# Designing a minibinder for a DUF1330 protein

Our target is a DUF1330 domain-containing protein from Pseudomonadota.

Here is the target sequence: MLKQMFITAMLFVATMAYAETVRPAYYVAEFQPTDREGIKAYSAQVESTFKPYSGRFIVRGGEADVKEGFGVQGRLVIIKFDSLKQAQEWYNSSAYQKIIPIRQRSGNSRTYIVEGLPDNNSK

And here is the starting minibinder: SLSEAEAERRAARIIENNLPPGDQKEALKLFVRARRRYKKSGKIDPEDLAAFKDYFGDQPGSLEAMVRLVRA

Structure prediction before any mutation:
Amino acid sequence: MLKQMFITAMLFVATMAYAETVRPAYYVAEFQPTDREGIKAYSAQVESTFKPYSGRFIVRGGEADVKEGFGVQGRLVIIKFDSLKQAQEWYNSSAYQKIIPIRQRSGNSRTYIVEGLPDNNSK
Amino acid sequence: SLSEAEAERRAARIIENNLPPGDQKEALKLFVRARRRYKKSGKIDPEDLAAFKDYFGDQPGSLEAMVRLVRA
């Protein structure tokens, strides 16, 4: 009985410590379109390329309320991934690399991947 | 509620950020028409909503913002 209580407590602590070391990553894109039909073709395909790598949209064209500075150039997209490795593997995947030229010829973009804080450490 | 001038200014900003320059004039005309029809009938005309989805459907955040402005 007492040994099971200690084992359970240690598993709980280990689970909490593991959760604190897991860091999400974010693909951020500022995109000013110049070809509406072109970017529609990209937009129709992009989600299928990142879902296998844990990707999901958390911002997709929401209005930016600019408080200071220049703000977003065009529209903002943010795709959240469970890890930096998954975001990088997605970006370098054959499926995504195949559609990058469609985006590049359809507008002007600034894109980058950034690692975040652990989800349980959002304070 | 928003004035027509303020609603139009906010819609133009969303349009400018989300559409190529060549599409912006027609999208703004759509907004003005959709808001006028909404104020008359109390609901968004299905034809206008379909046109909004054609412009903004791949960017749900922008679509929702435009629809909110039509109603504002």
């Amino acid at each position: 009985m007492l040994k099971q209580m200690f084992i359970t407590a240690m598993l709980f602590v280990a689970t909490m410590a593991y959760a604190e070391t897991v860091r999400p990553a974010y693909y951020v894109a500022e995109f000013q379109p110049t070809d509406r039909e072109g970017i529609k073709a990209y937009s129709a395909q992009v989600e299928s390329t990142f879902k296998p790598y844990s990707g999901r949209f958390i911002v997709r064209g929401g209005e930016a309320d600019v408080k200071e500075g220049f703000g977003v150039q065009g529209r903002l997209v943010i795709i959240k991934f469970d890890s930096l490795k998954q975001a990088q593997e997605w970006y370098n995947s054959s499926a995504y690399q195949k559609i990058i030229p469609i985006r590049q010829r359809s507008g002007n973009s600034r894109t980058y991947i950034v690692e975040g804080l652990p989800d349980n450490n959002s304070k | 509620s928003l004035s027509e001038a303020e609603a139009e200014r906010r819609a133009a900003r969303i349009i400018e950020n989300n559409l190529p320059p060549g599409d912006q004039k027609e999208a703004l005309k759509l907004f003005v028409r959709a808001r006028r029809r909404y104020k008359k009938s109390g609901k968004i005309d299905p034809e206008d909503l379909a046109a909004f989805k054609d412009y903004f459907g791949d960017q749900p955040g922008s679509l929702e913002a435009m629809v909110r402005l039509v109603r504002a």

Every structure and binding outcome I describe is computed rather than measured.

## The binder's loop at 59 and its first helix

Let's begin with Q59R, in the loop before the binder's fourth helix. The glutamine rests against target R75 and hydrogen-bonds to the backbone of target G61. The predicted verdict on Q59R is a loss, so the starting design remains the current lead. The mutant has no reliable placement on the target. A plausible reason is that we have put a positive charge beside the target's R60 and R75.

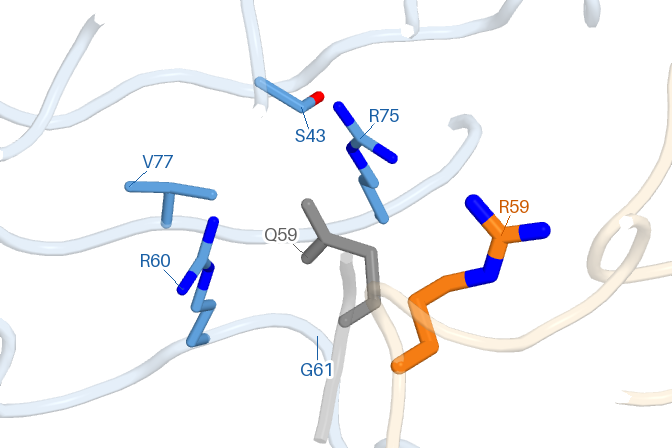
Q59R is shown near target S43, R60, G61, R75 and V77, with the old side chain gray, the new one orange and target residues blue. Only one of the repeated predictions is pictured each time, with dashes for its possible hydrogen bonds; the text follows the consensus of the predictions, so the two can differ.

Next comes I14V, in the first helix, where the isoleucine leans on target E63. Modeling suggests that with I14V the binder gains affinity, and this becomes the current lead. Valine keeps the contact with E63, while binder E16 loses a backbone hydrogen bond to target Q32. Perhaps the shorter side chain fits more comfortably, but the contacts don't explain the gain.

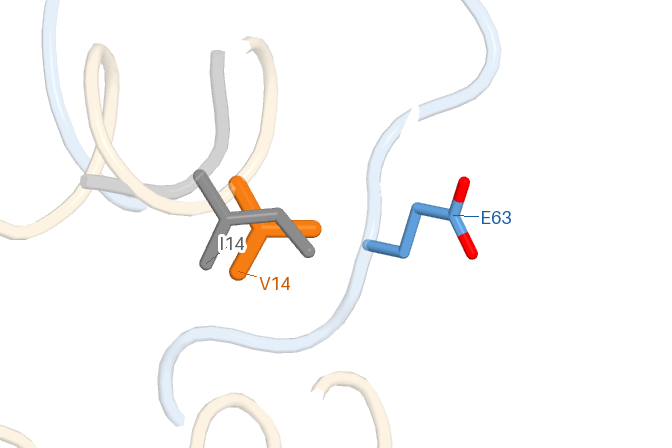
I14V is shown beside target E63.

Now we pair Q59D with A65R. In the current lead, Q59 lies against target R75, and A65, in the fourth helix, just grazes target E63. For this double mutant, predicted binding is greatly diminished. No dependable complex emerges, and with both mutations made together, we can't say which is responsible.

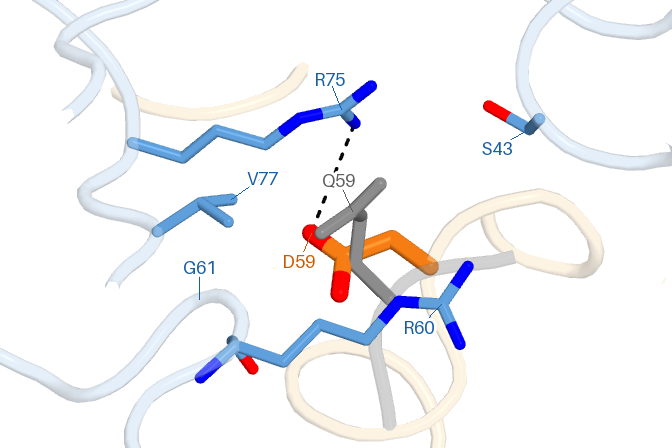
Q59D is shown with target S43, R60, G61, R75 and V77.

Consider R10K together with L19F. Binder R10, in the first helix, forms a salt bridge with target E63, while L19, in the following loop, brushes target Q32, P33 and R36. The modeling suggests that this pair loosens binding relative to the current lead, and the binder's position becomes uncertain. Lysine keeps the charge but has less reach than arginine, and phenylalanine adds a rigid ring. Either could matter.

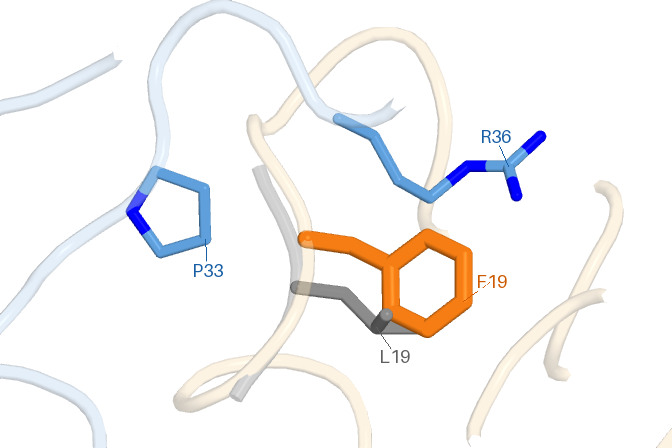
L19F is shown near target P33 and R36.

## The target's basic helix and nearby backbone

Over in the binder's third helix, we try D54K. The aspartate makes salt bridges and backbone hydrogen bonds with target R36 and K40, although it also sits near the negative charge of target E37. This variant is predicted to associate less readily than the current lead. Only the backbone hydrogen bond to R36 survives. I infer that pairing with these basic residues is worth more than escaping the repulsion from E37.

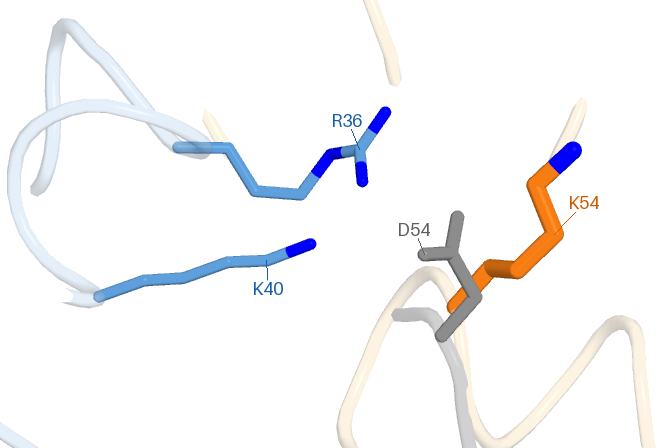
D54K is shown with target R36 and K40.

Back in the first helix, E16Y replaces a glutamate that now only skims target Q32. My expectation from the modeling is that E16Y weakens binding considerably. There is no trustworthy bound arrangement to inspect, and so faint a contact doesn't explain so large an effect.

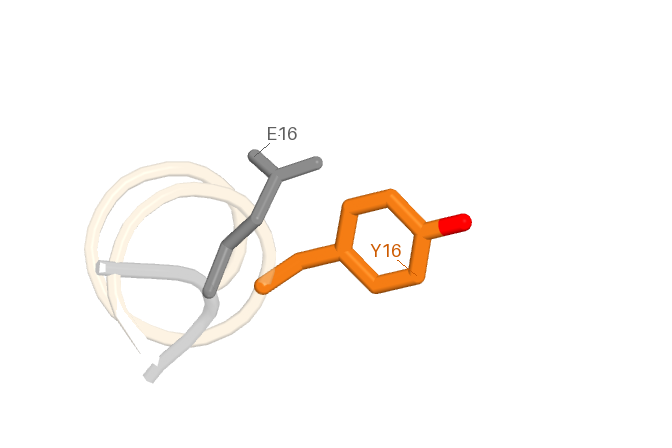
E16Y is overlaid on the earlier design's pose, with no target residue near enough to draw.

One step along is N17E. This asparagine nestles against target G74, and its backbone hydrogen-bonds to the backbone of target R75. The computed verdict on N17E is a heavy loss, with no clear docking position. Glutamate could in principle make the same backbone bond, so I suspect that its extra length or charge is hard to accommodate this close to the target's main chain.

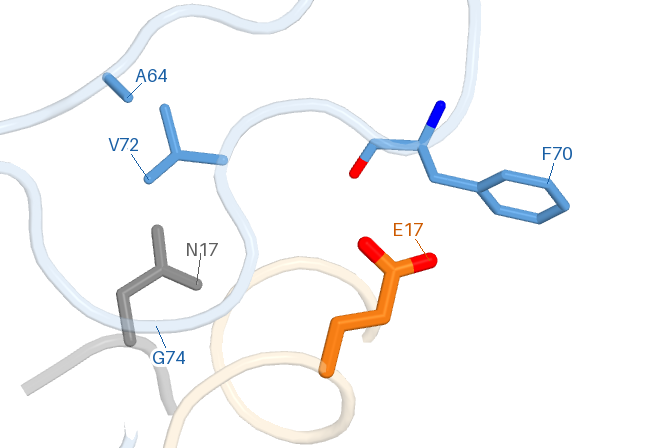
N17E is overlaid on the earlier design's pose, near target A64, F70, V72 and G74.

Now take P20L with S62L. Binder P20, in the loop after the first helix, sits against target P33, T34 and R36. Binder S62, in the fourth helix, bonds to the backbone of target G61 through both its own backbone and its hydroxyl. Modeling suggests that with these mutations the binder loses much of its affinity, and it finds no convincing placement. Leucine offers neither proline's rigidity nor serine's hydroxyl, so either substitution could be costly.

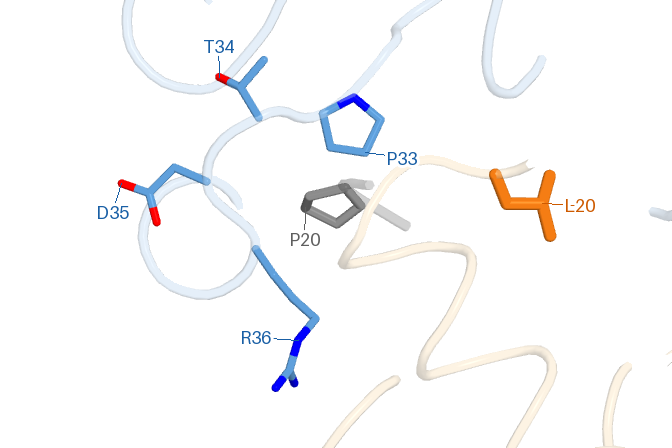
P20L is overlaid on the earlier design's pose, beside target P33, T34, D35 and R36.

## The surface around target R60, E63 and R75

We return to the binder's loop with Q59M, replacing the glutamine that rests on target R75. In this mutant, predicted binding is enhanced, and the current lead now carries I14V and Q59M. Methionine touches target R60, G61, R75 and V77. Elsewhere, binder N18 stops packing against target R75, and binder D58 loses a backbone hydrogen bond to target R60. The likely advantage is that a flexible, nonpolar chain can settle against the valine and the hydrocarbon stems of the arginines without being repelled by their charges.

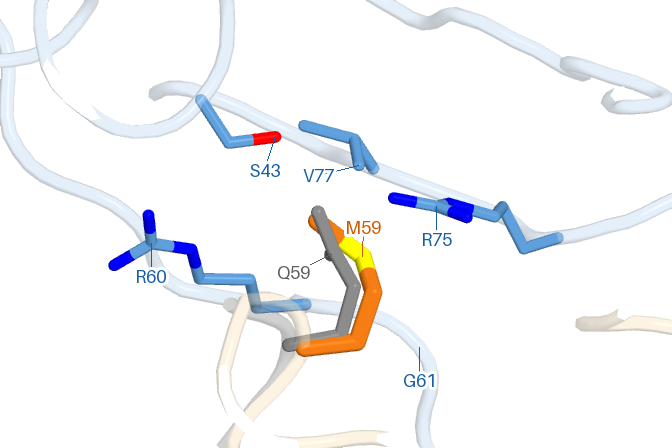
Q59M is shown among target S43, R60, G61, R75 and V77.

What about N18D, at the end of the first helix? The asparagine here has a backbone hydrogen bond to target R75. Compared with the current lead, the model suggests that N18D loosens binding markedly, and it gives no reliable complex. You might expect an acid to be welcome near an arginine, and the contacts don't tell us why it fares badly in this sequence.

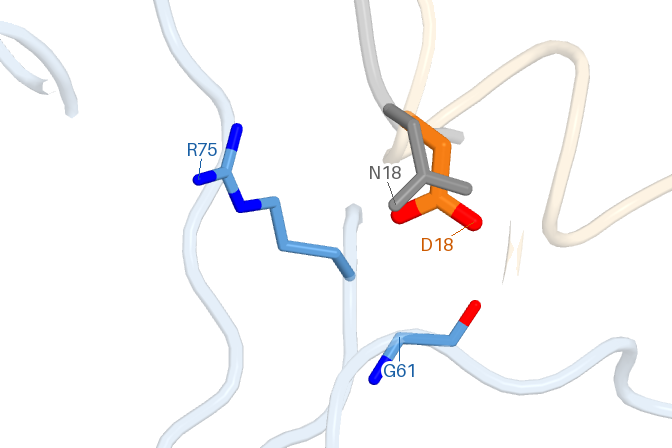
N18D is overlaid on the earlier design's pose, near target G61 and R75.

In the same helix, V14L changes the valine that lies against target E63. We get a variant expected to associate far less readily than the current lead, with no well-defined binding position. Valine and isoleucine both branch right next to the backbone, whereas leucine branches farther out. That suggests shape matters here, with the compact valine fitting best.

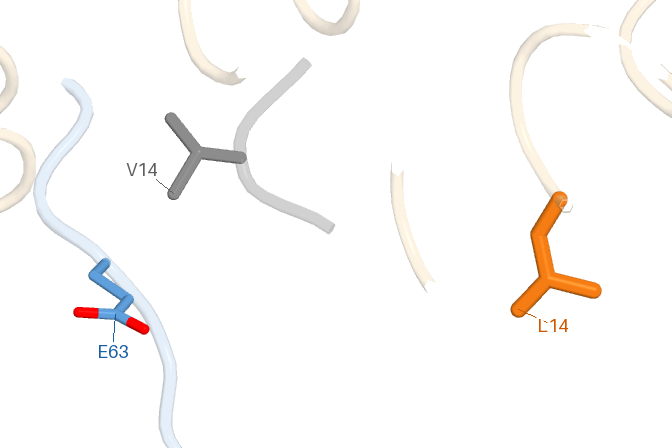
V14L is overlaid on the earlier design's pose, beside target E63.

Now we make S62M by itself. Recall that this fourth-helix serine holds the backbone of target G61 with both its main chain and its side chain. My reading of the prediction is that S62M weakens binding severely, and the binder's placement is unresolved. Methionine removes the hydroxyl and adds bulk where the backbones meet. The earlier design containing S62L is consistent with this site preferring something small and polar.

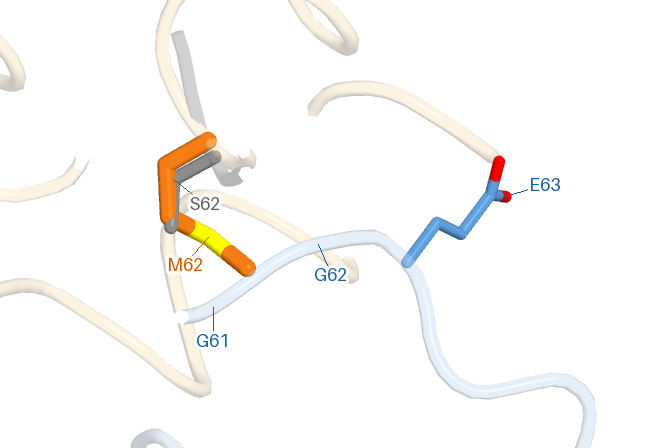
S62M is shown with target G61, G62 and E63.

## The interface margins and the contacts with target R75

Here is K53E, a charge reversal in the binder's third helix, at a lysine with no persistent target contact. The predicted verdict is a gain, so K53E joins I14V and Q59M in the current lead. The glutamate has no lasting contact either, but binder D58 recovers its backbone hydrogen bond to target R60. A more negative surface next to binder D54 may suit the target's basic helix, though no direct contact demonstrates that.

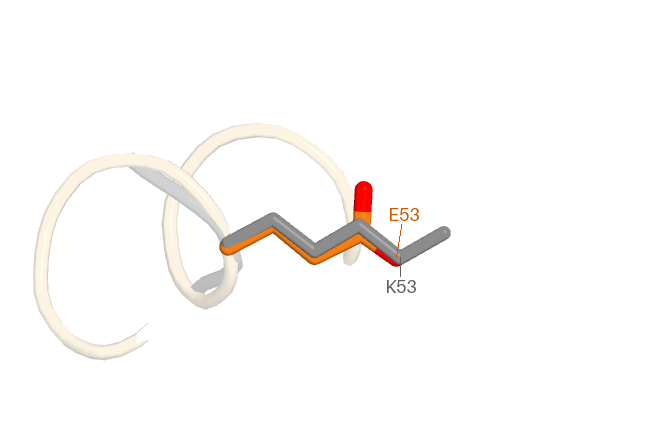
K53E is shown with no target residue close enough to draw.

On this background we try N18D again. The asparagine now makes only glancing contact with target P33, G61 and R75. Modeling suggests that the binder loses a great deal of affinity, once more without a credible bound arrangement. So K53E has not made this aspartate acceptable, and the reason remains unclear.

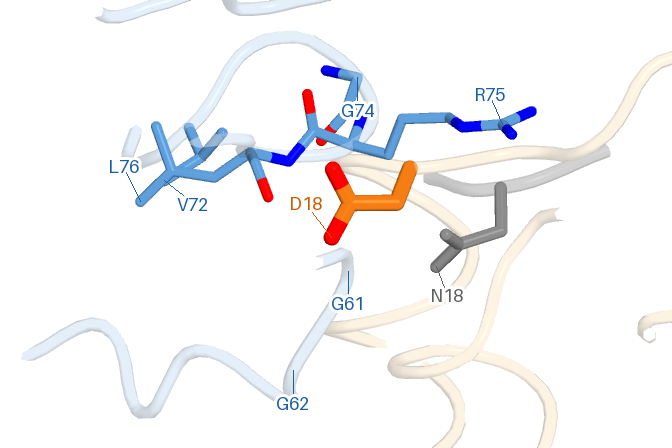
N18D is overlaid on the earlier design's pose, among target G61, G62, V72, G74, R75 and L76.

In the binder's second helix, K25E reverses another lysine that has no regular partner on the target. For this mutant, predicted binding is roughly preserved, and we keep the current lead without it. The glutamate likewise finds no steady partner. Apparently, adding negative charge doesn't help everywhere on the binder.

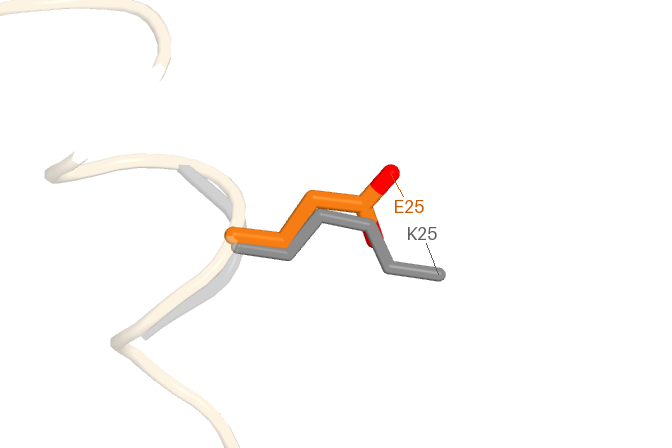
K25E is shown with no target residue within drawing distance.

Now we combine N18D with Q24R. Binder N18 still only brushes target P33, G61 and R75, and Q24, in the second helix, has no sustained target contact. The modeled complex suggests that this pair tightens binding over the current lead, so both mutations are carried forward.

D18 lies against target R75 and makes a backbone hydrogen bond to it, while R24 has no steady contact. Binder R10 gains packing against target E63. Binder S62 gives up its backbone-to-backbone bond with target G61 and gains a hydrogen bond to the backbone of target G62. Since N18D alone fares badly on the very same background, Q24R makes the difference when D18 is present. It might balance the charge or steady the binder's fold, but we haven't seen what it does alone.

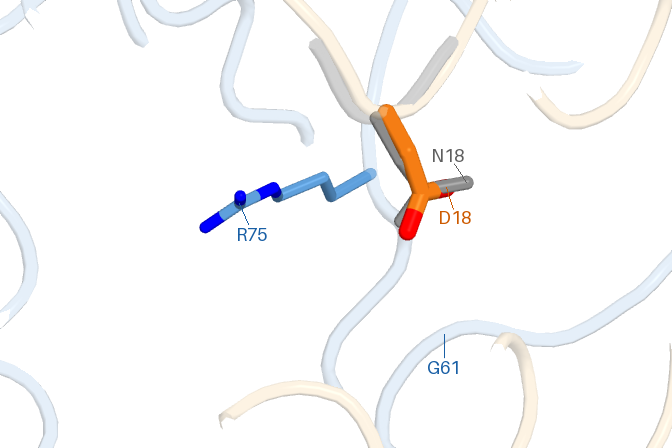
N18D, from the design that also carries Q24R, is shown near target G61 and R75.

With M59D, we replace the loop methionine that spans target R60, G61, R75 and V77. This variant is predicted to associate less readily than the current lead, so methionine stays. Aspartate touches R75 and forms a salt bridge with it, but gives up the rest of that packing. Binder D18 and D54 also lose their backbone hydrogen bonds to target R75 and K40, respectively, and binder D58 loses its hydrogen bond to target S43. The salt bridge seems a poor trade for methionine's broader fit.

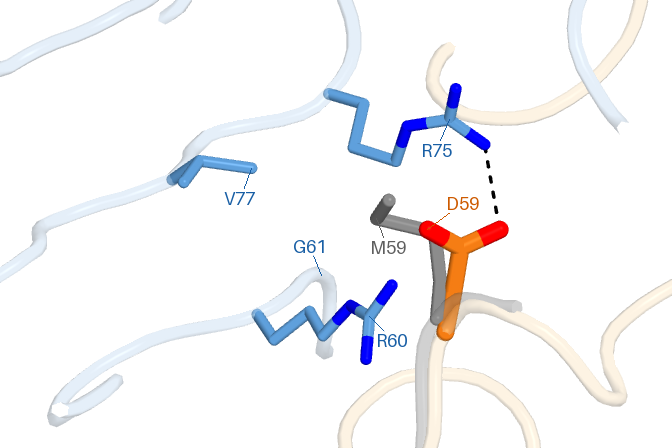
M59D is shown with target R60, G61, R75 and V77.

## The interface as a whole

The best design carries I14V, N18D, Q24R, K53E and Q59M. It is predicted to bind far better than the starting design, and its interface is modeled with confidence.

Here is its sequence: SLSEAEAERRAARVIENDLPPGDRKEALKLFVRARRRYKKSGKIDPEDLAAFEDYFGDMPGSLEAMVRLVRA

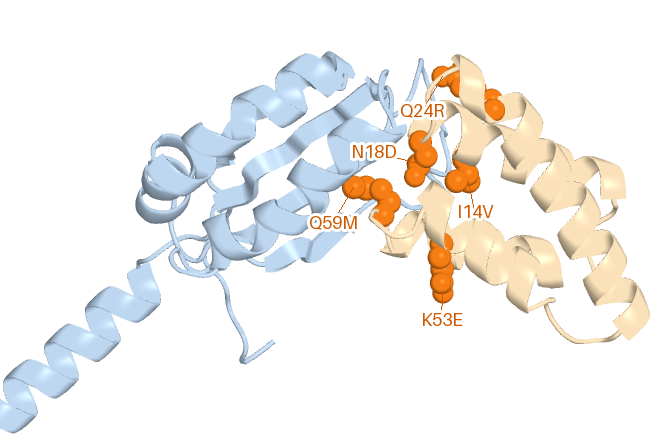
The whole final complex is shown with the target pale blue, the binder pale orange and the side chains that differ from the start as orange spheres.

So what does this target want? The predictions favor acidic side chains facing its basic ones: binder D23 and D54 meet target R36, D54 also meets target K40, and D58 meets target R75. Of these, only D54 is tested by mutation. They also favor a flexible, nonpolar methionine at binder position 59, and a compact valine at 14 that joins binder R10 against target E63.

Where the binder comes close to the target's backbone, the predictions favor keeping N17 and the small, polar S62. Binder P20, Y55, P60 and G61 complete the modeled interface, though none is tested individually. At the margins, glutamate is favored at binder position 53, and aspartate at 18 is favored only in the company of arginine at 24.

The predictions argue against a positive charge at binder position 54, either charge at 59, leucine at 14, tyrosine at 16, glutamate at 17 and a bulky nonpolar residue at 62. Overall, they favor matching this target's charges where that also preserves close packing and the hydrogen bonds to its backbone.